The binder covers a mixed surface on its target, a pyridoxamine 5'-phosphate oxidase N-terminal domain-containing protein. Strand, loop and helix residues together form a patch of aliphatic and aromatic side chains, bordered by charged and polar ones.

Target sequence: MPKADTLSPGAVKLLQEPQLAHFTTLMTDSAPQTTPVWVDVEPDGSHVLINTADARLKMQNIERDPRVSVSVVDRGNDWRYALVRGTVVERRHDGADDHIDKMAQKYLGQERYPYHQPTERRVILRIKPDHVLERGV

Starting design, a 69-residue minibinder: MSPEVRAEIMAELREVAQTLAEILDRLNRAGGGNLEVMSAVRSAIMMVFEALVILEELAKRDEAARRNS

The two are predicted to dock like this:
């Protein structure tokens, strides 16, 4: 996987679409743990964004080892994809509630995220790429 | 599939997502539950969302096809 610290404009467009992403973190035994997630990206391609919440398994994994991967494949075209290996460089709570509402608009067509857990605090993970493989973008 | 049937299925899928979210809340109140169980239930919710996204995309294709025919 080639070294790169940004996503191309084509990959940014892919991640801005309502595509399902797969997010991988490292367990205590270094085993990969992958879950489906919603994804966003900074417009200049500098960081991949994932909205999650405190106290989840992926948060415990990232606290111990911030190395992650994100895979996004166009639902309608297997040959259009972006594979990102990188590091979580920030866990941002400010604006995270607004951001999950943005994701609900993007994915569900709803103004607000309707499944908010009252005991959870939302967080944006900012992921800095260090290797990026792009196809069909 | 008719637009009415699609709307019914989407409403039912939203009810499933709500039920799964309520299960997560019960697990949290019962002492936090096992984190892998919680992760698995959240993944199920994400797949319900994926079904909703696909249904909406199919509705957009059907609308575009009627406009272009």
């Amino acid at each position: 996987m080639p070294k790169a610290d940004t996503l191309s404009p084509g990959a940014v467009k892919l991640l801005q679409e309502p595509q399902l992403a797969h997010f991988t973190t490292l367990m205590t035994d270094s085993a990969p743990q992958t879950t489906p997630v919603w994804v966003d990206v900074e417009p200049d391609g500098s960081h991949v964004l994932i909205n999650t919440a405190d106290a989840r398994l992926k948060m415990q994994n990232i606290e111990r080892d911030p190395r992650v991967s994100v895979s996004v494949v166009d639902r309608g075209n297997d040959w259009r994809y972006a594979l990102v290996r990188g590091t979580v460089v920030e866990r941002r709570h400010d604006g995270a509630d607004d951001h999950i509402d943005k994701m609900a608009q993007k994915y569900l067509g709803q103004e607000r995220y309707p499944y908010h857990q009252p005991t959870e605090r939302r967080v944006i993970l900012r992921i800095k790429p260090d290797h990026v493989l792009e196809r069909g973008v | 599939m008719s637009p009415e049937v699609r709307a019914e299925i989407m409403a039912e899928l939203r009810e499933v997502a709500q039920t799964l979210a309520e299960i997560l809340d019960r697990l949290n109140r019962a002492g936090g539950g096992n984190l892998e169980v919680m992760s698995a239930v959240r993944s199920a919710i994400m797949m319900v969302f994926e079904a909703l996204v696909i249904l909406e995309e199919l509705a957009k294709r059907d609308e575009a096809a009627r406009r272009n025919s």

All structures and binding effects described here are computed, not measured.

The binder's second helix makes most of the starting contacts. Its M46 rests on target P36, V37 and W38, its F49 sits among target W38, L108, Y113 and Y115, and its E50 forms a salt bridge with target R75. From the first helix, A17 and A21 lie against target Y115. Each round makes one change to the baseline, the best design up to that point.

Round 1 makes E56R in the second helix, and the predicted effect is strongly positive. The glutamate has no stable partner, whereas the arginine hydrogen-bonds to the backbone of target K106 and lies along L108 and G109. Its length and hydrogen-bond donors probably suit the exposed carbonyls at the end of this target helix. Binder L35 and L52 also gain contacts with target L57 and L108, respectively, while binder S39 and M47 lose theirs. E56R enters the baseline.

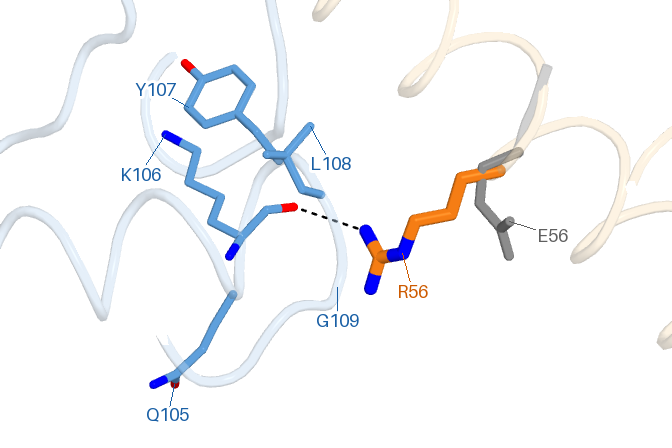
E56R beside target K106, L108 and G109, with the old side chain in gray, the new one in orange and target residues in blue. These views use one predicted model apiece and draw its polar contacts as dashes; the text goes by what most predictions agree on, which may be fewer bonds.

In round 2, N28R in the first helix comes out about level in the prediction. The asparagine only grazes target Q117 and T119, while the arginine settles against T119 and E120. The extra contact brings no clear advantage, so N28 stays.

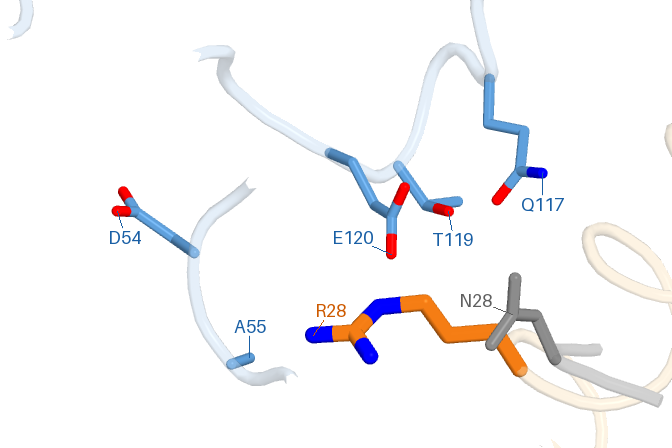
N28R with target Q117, T119 and E120.

R56S, in round 3, underperforms in silico. Serine is presumably too short to reach the backbone of target K106, and the packing against L108 and G109 disappears too. Binder M47 regains target L20 and P36, but this does not make up the loss, and the arginine is retained.

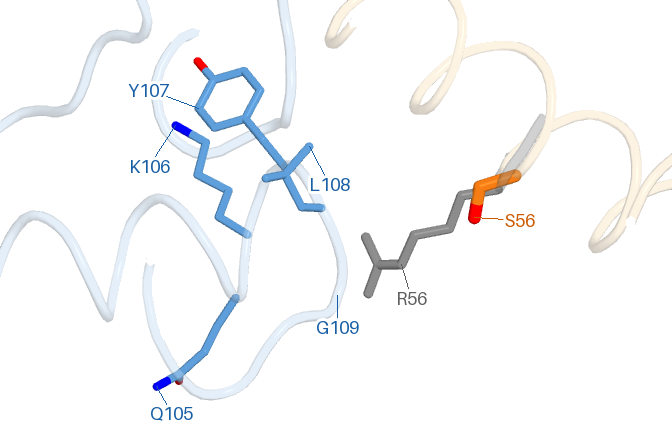
Binder change R56S with target residues Q105 to G109.

Round 4 tries E57R in the second helix, which comes out far behind in the prediction. The glutamate just brushes target P18, whereas the arginine lies against target R75. Binder L35 and S43 lose their contacts with target L57 and P36, although binder N28 gains a hydrogen bond to target T119. Neighboring positive charges may disturb the fit in this baseline, but the contacts do not establish the cause. The change is dropped.

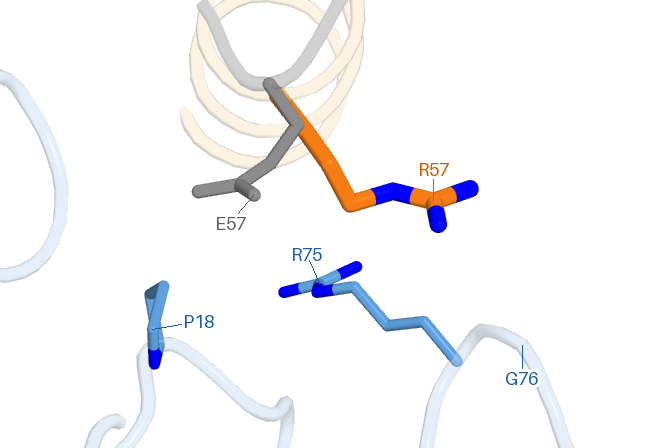
E57R with target P18, R75 and G76.

For F49I in round 5, the predicted effect is negative. Isoleucine keeps target W38 and Y115 but misses L108 and Y113, and binder A21 and L52 lose their packing as well. A smaller, branched side chain seems unable to fill this largely aromatic pocket as the flat ring does. F49 remains.

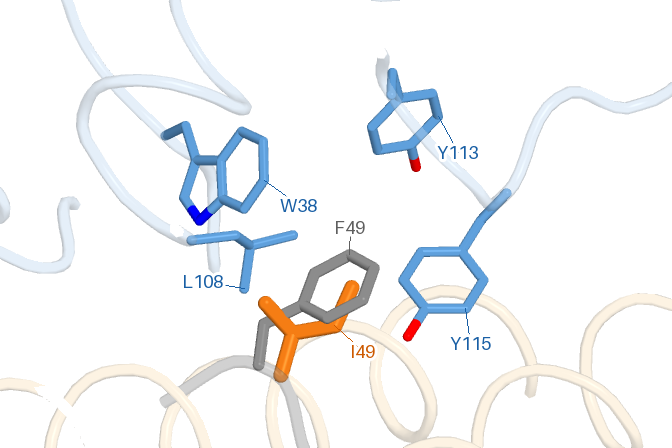
F49I among target W38, L108, Y113 and Y115.

Round 6 brings R14V to the first helix, with an essentially neutral predicted effect. Arginine skims target Q110 and Y115, and valine skims only Y115. Neither appears to contribute much, and the baseline is unchanged.

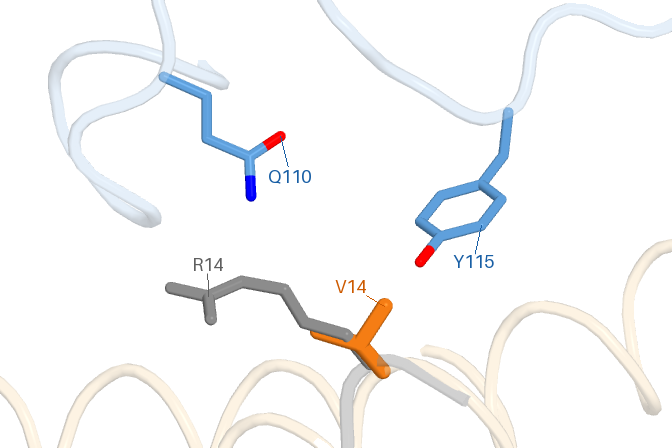
R14V with target Q110 and Y115.

E36M, early in the second helix, performs much like the baseline in silico in round 7. Faint contacts with target M27 and L57 give way to equally faint ones with Q33 and L57. The methionine apparently finds little to bury itself against and is not adopted.

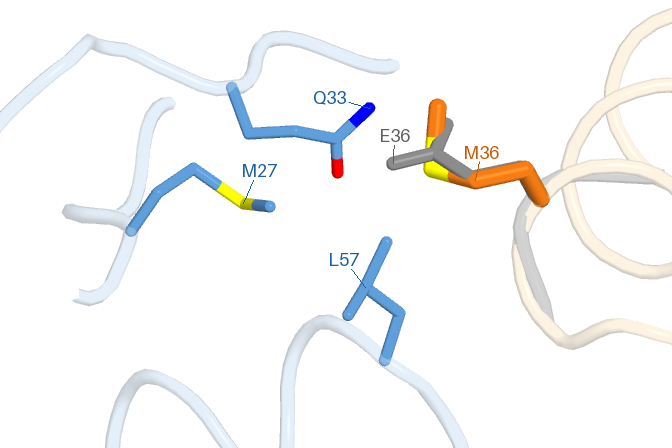
E36M with target M27, Q33 and L57.

In round 8, L24H in the first helix roughly ties in the prediction. Both side chains rest on target Q117, and histidine adds a hydrogen bond to it. Elsewhere, binder M47 recovers its packing while binder R42 loses its salt bridge to target E120. These shifts may cancel, and L24 is kept.

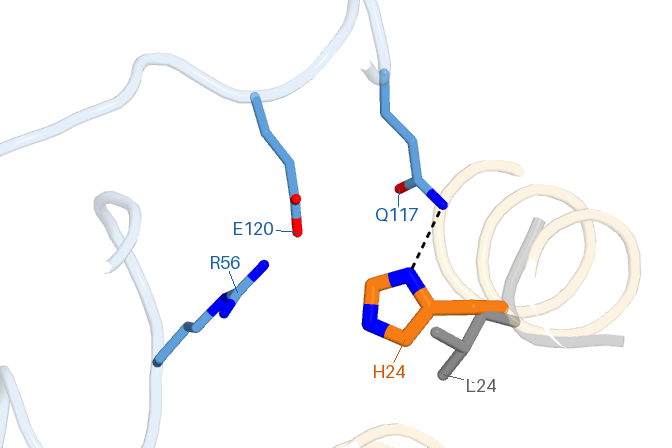
L24H with target R56, Q117 and E120.

Round 9 makes A17I, which underperforms badly in silico. The alanine fits against target Y115, but the isoleucine holds no lasting contact with the target. Binder A21 also loses target Y115, and binder L52 loses target L108. This suggests that the first helix has room for only a small side chain here, and that extra bulk displaces the binder. Alanine stays.

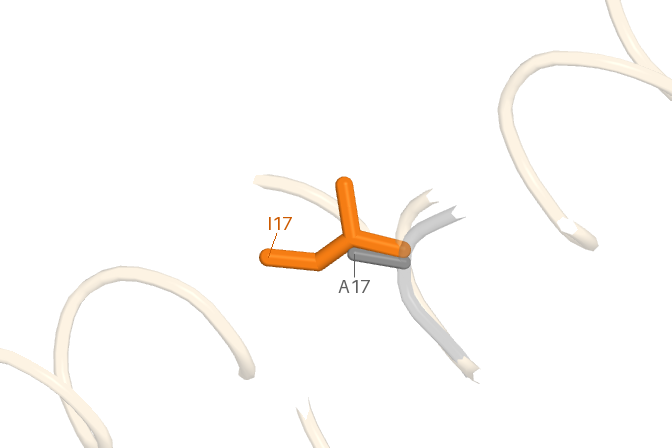
A17I with the old binder laid onto the new pose, where no target residue is close enough to be drawn.

With V53H in round 10, the predicted effect is strongly negative. Valine, on the second helix, sits against target Y107, whereas histidine meets P18 and R75 instead. Neighboring binder L52 also comes away from target L108. The larger, polar ring is probably a poor match for the snug nonpolar contact that valine makes, and the change is discarded.

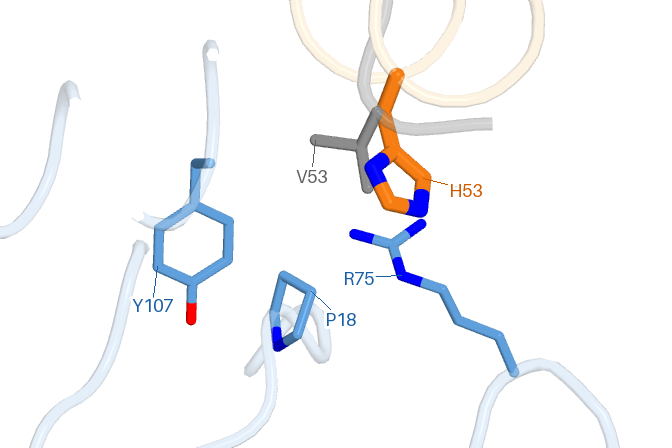
V53H with target P18, R75 and Y107.

Round 11 reverses a charge in the second helix with R42E, and it comes out ahead in the prediction. The arginine pairs with target E120 but also lies close to the positive charge of target R56. Glutamate keeps the packing on target R56 and forms salt bridges with both it and K58, likely turning repulsion into attraction. Binder D25 and N28 also gain hydrogen bonds to target T119. R42E joins E56R in the baseline.

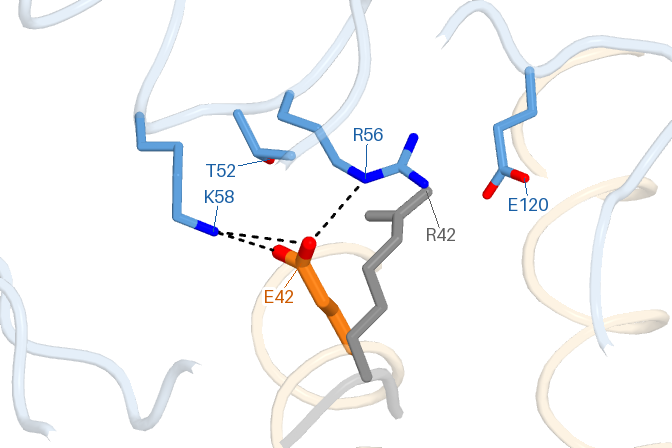
R42E with target R56, K58 and E120.

In round 12, M47Y in the second helix outperforms that baseline in silico. Methionine and tyrosine both lie on target L20 and P36 in this comparison, so the partners alone do not explain the gain. A broad, rigid ring may cover them better than a flexible chain. M47Y is carried forward.

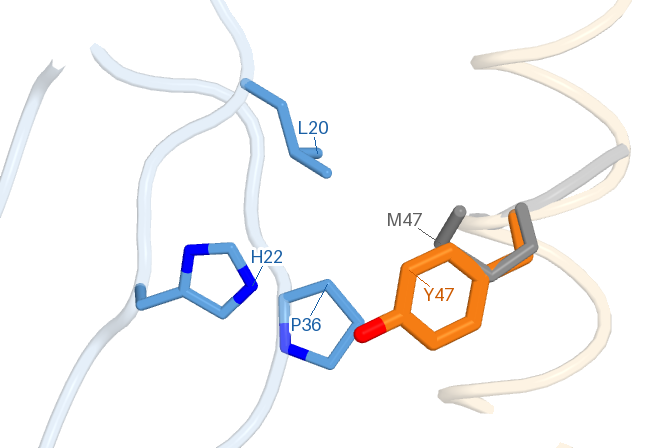
M47Y with target L20, H22 and P36.

N28Q, in round 13, makes little difference to the prediction. The asparagine hydrogen-bonds to target T119. The longer glutamine rests on that residue, bonds to its backbone and also bonds to target R56. Such polar contacts at the rim may gain little over contacts with water, and N28 stays.

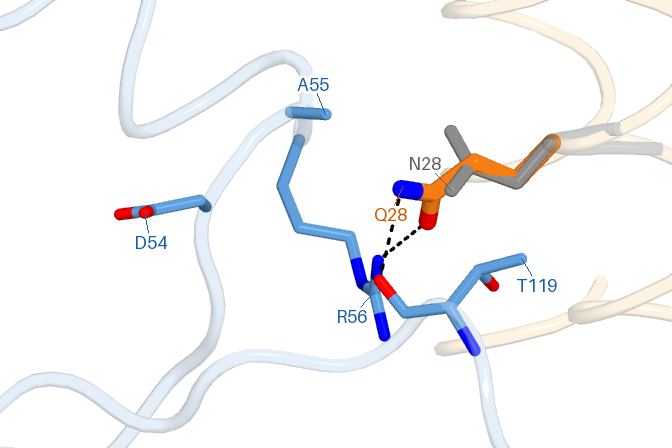
N28Q with target A55, R56 and T119.

Round 14 tests E22N in the first helix, and the predicted effect is about neutral. Either side chain only grazes target Q117, which may be why losing the charge matters little. Binder N28 gains further contact with target T119, but the baseline stands.

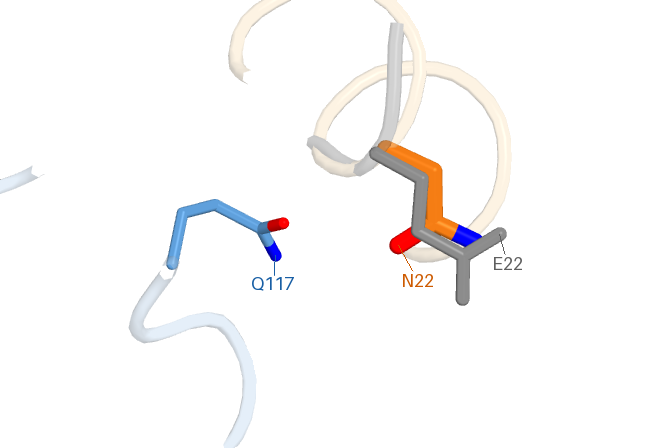
E22N with target Q117.

Y47W in round 15 performs on a par with the baseline in silico. Tryptophan keeps the tyrosine's contacts with target L20 and P36 and extends to H22. A single ring seems enough to cover the useful surface, and tyrosine is retained.

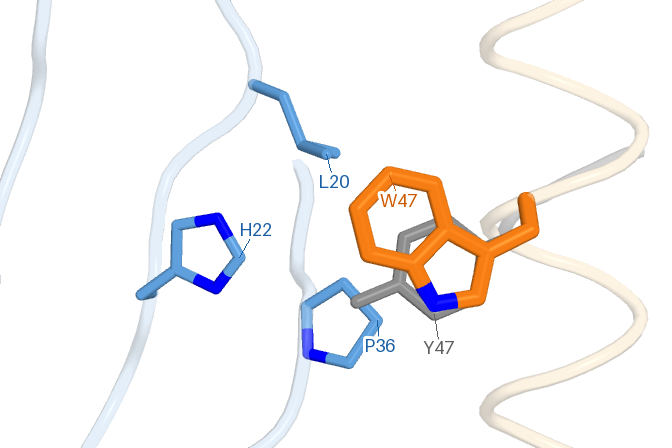
Y47W with target L20, H22 and P36.

In round 16, E22H comes out about even in the prediction. Histidine, like glutamate, makes only glancing contact with target Q117. The position appears tolerant of different polar side chains, and E22 stays.

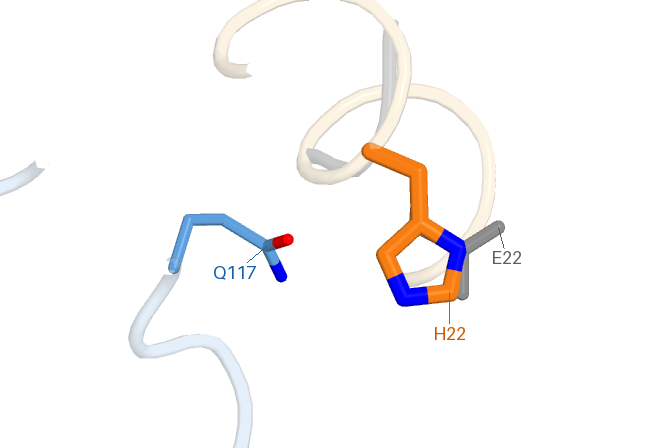
E22H with target Q117.

Round 17 repeats E57R, now alongside R42E and M47Y, and the predicted effect is roughly neutral. The glutamate's faint contact with target P18 gives way to a positive charge near target R75, this time with no contacts lost elsewhere. Charge repulsion alone therefore seems insufficient to explain round 4, and the cost may depend on the rest of the interface. The change is not kept.

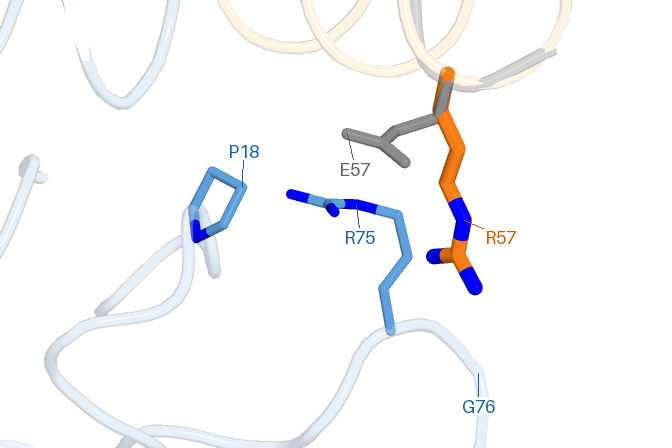
E57R near target P18, R75 and G76.

The best design overall is the one from round 12, combining R42E, M47Y and E56R. It comes out far ahead of the starting design in the prediction, and its interface is modelled with confidence.

Final sequence: MSPEVRAEIMAELREVAQTLAEILDRLNRAGGGNLEVMSAVESAIMYVFEALVILRELAKRDEAARRNS

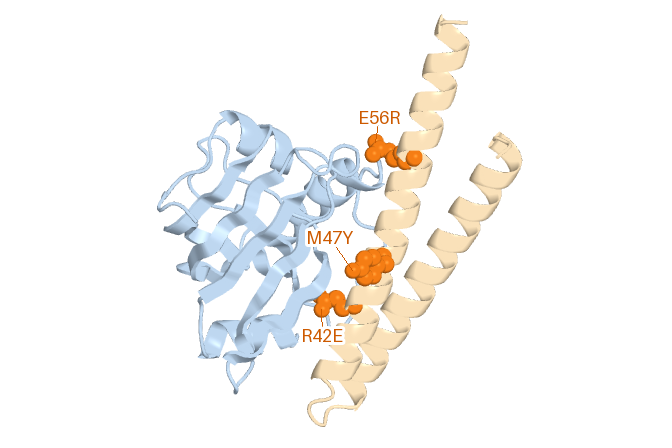
The final complex, with the target in pale blue, the binder in pale orange and the changed binder side chains E42, Y47 and R56 as orange spheres.

Against this target, the predictions favor a nonpolar core on the binder's second helix. That means an aromatic ring at 49 for the pocket of target W38, L108, Y113 and Y115, tyrosine or tryptophan at 47 over target L20 and P36, and a compact hydrophobic residue at 53 against target Y107. Binder M46 on target P36 to W38 and the salt bridge from binder E50 to target R75 appear in both the starting and final models, though neither is tested.

Around the core, they favor an acidic side chain at binder position 42, facing target R56 and K58, and arginine at binder position 56, reaching the backbone of target K106 and Y107. On the first helix, they favor a small residue at 17 against target Y115.

They disfavor bulk at binder position 17, a smaller aliphatic residue at 49, histidine at 53, a positive charge at 42, and a short or acidic side chain at 56. Arginine at 57 is at best neutral. The changes tried at binder positions 14, 22, 24, 28 and 36 leave predicted binding about where it was, even when they add hydrogen bonds.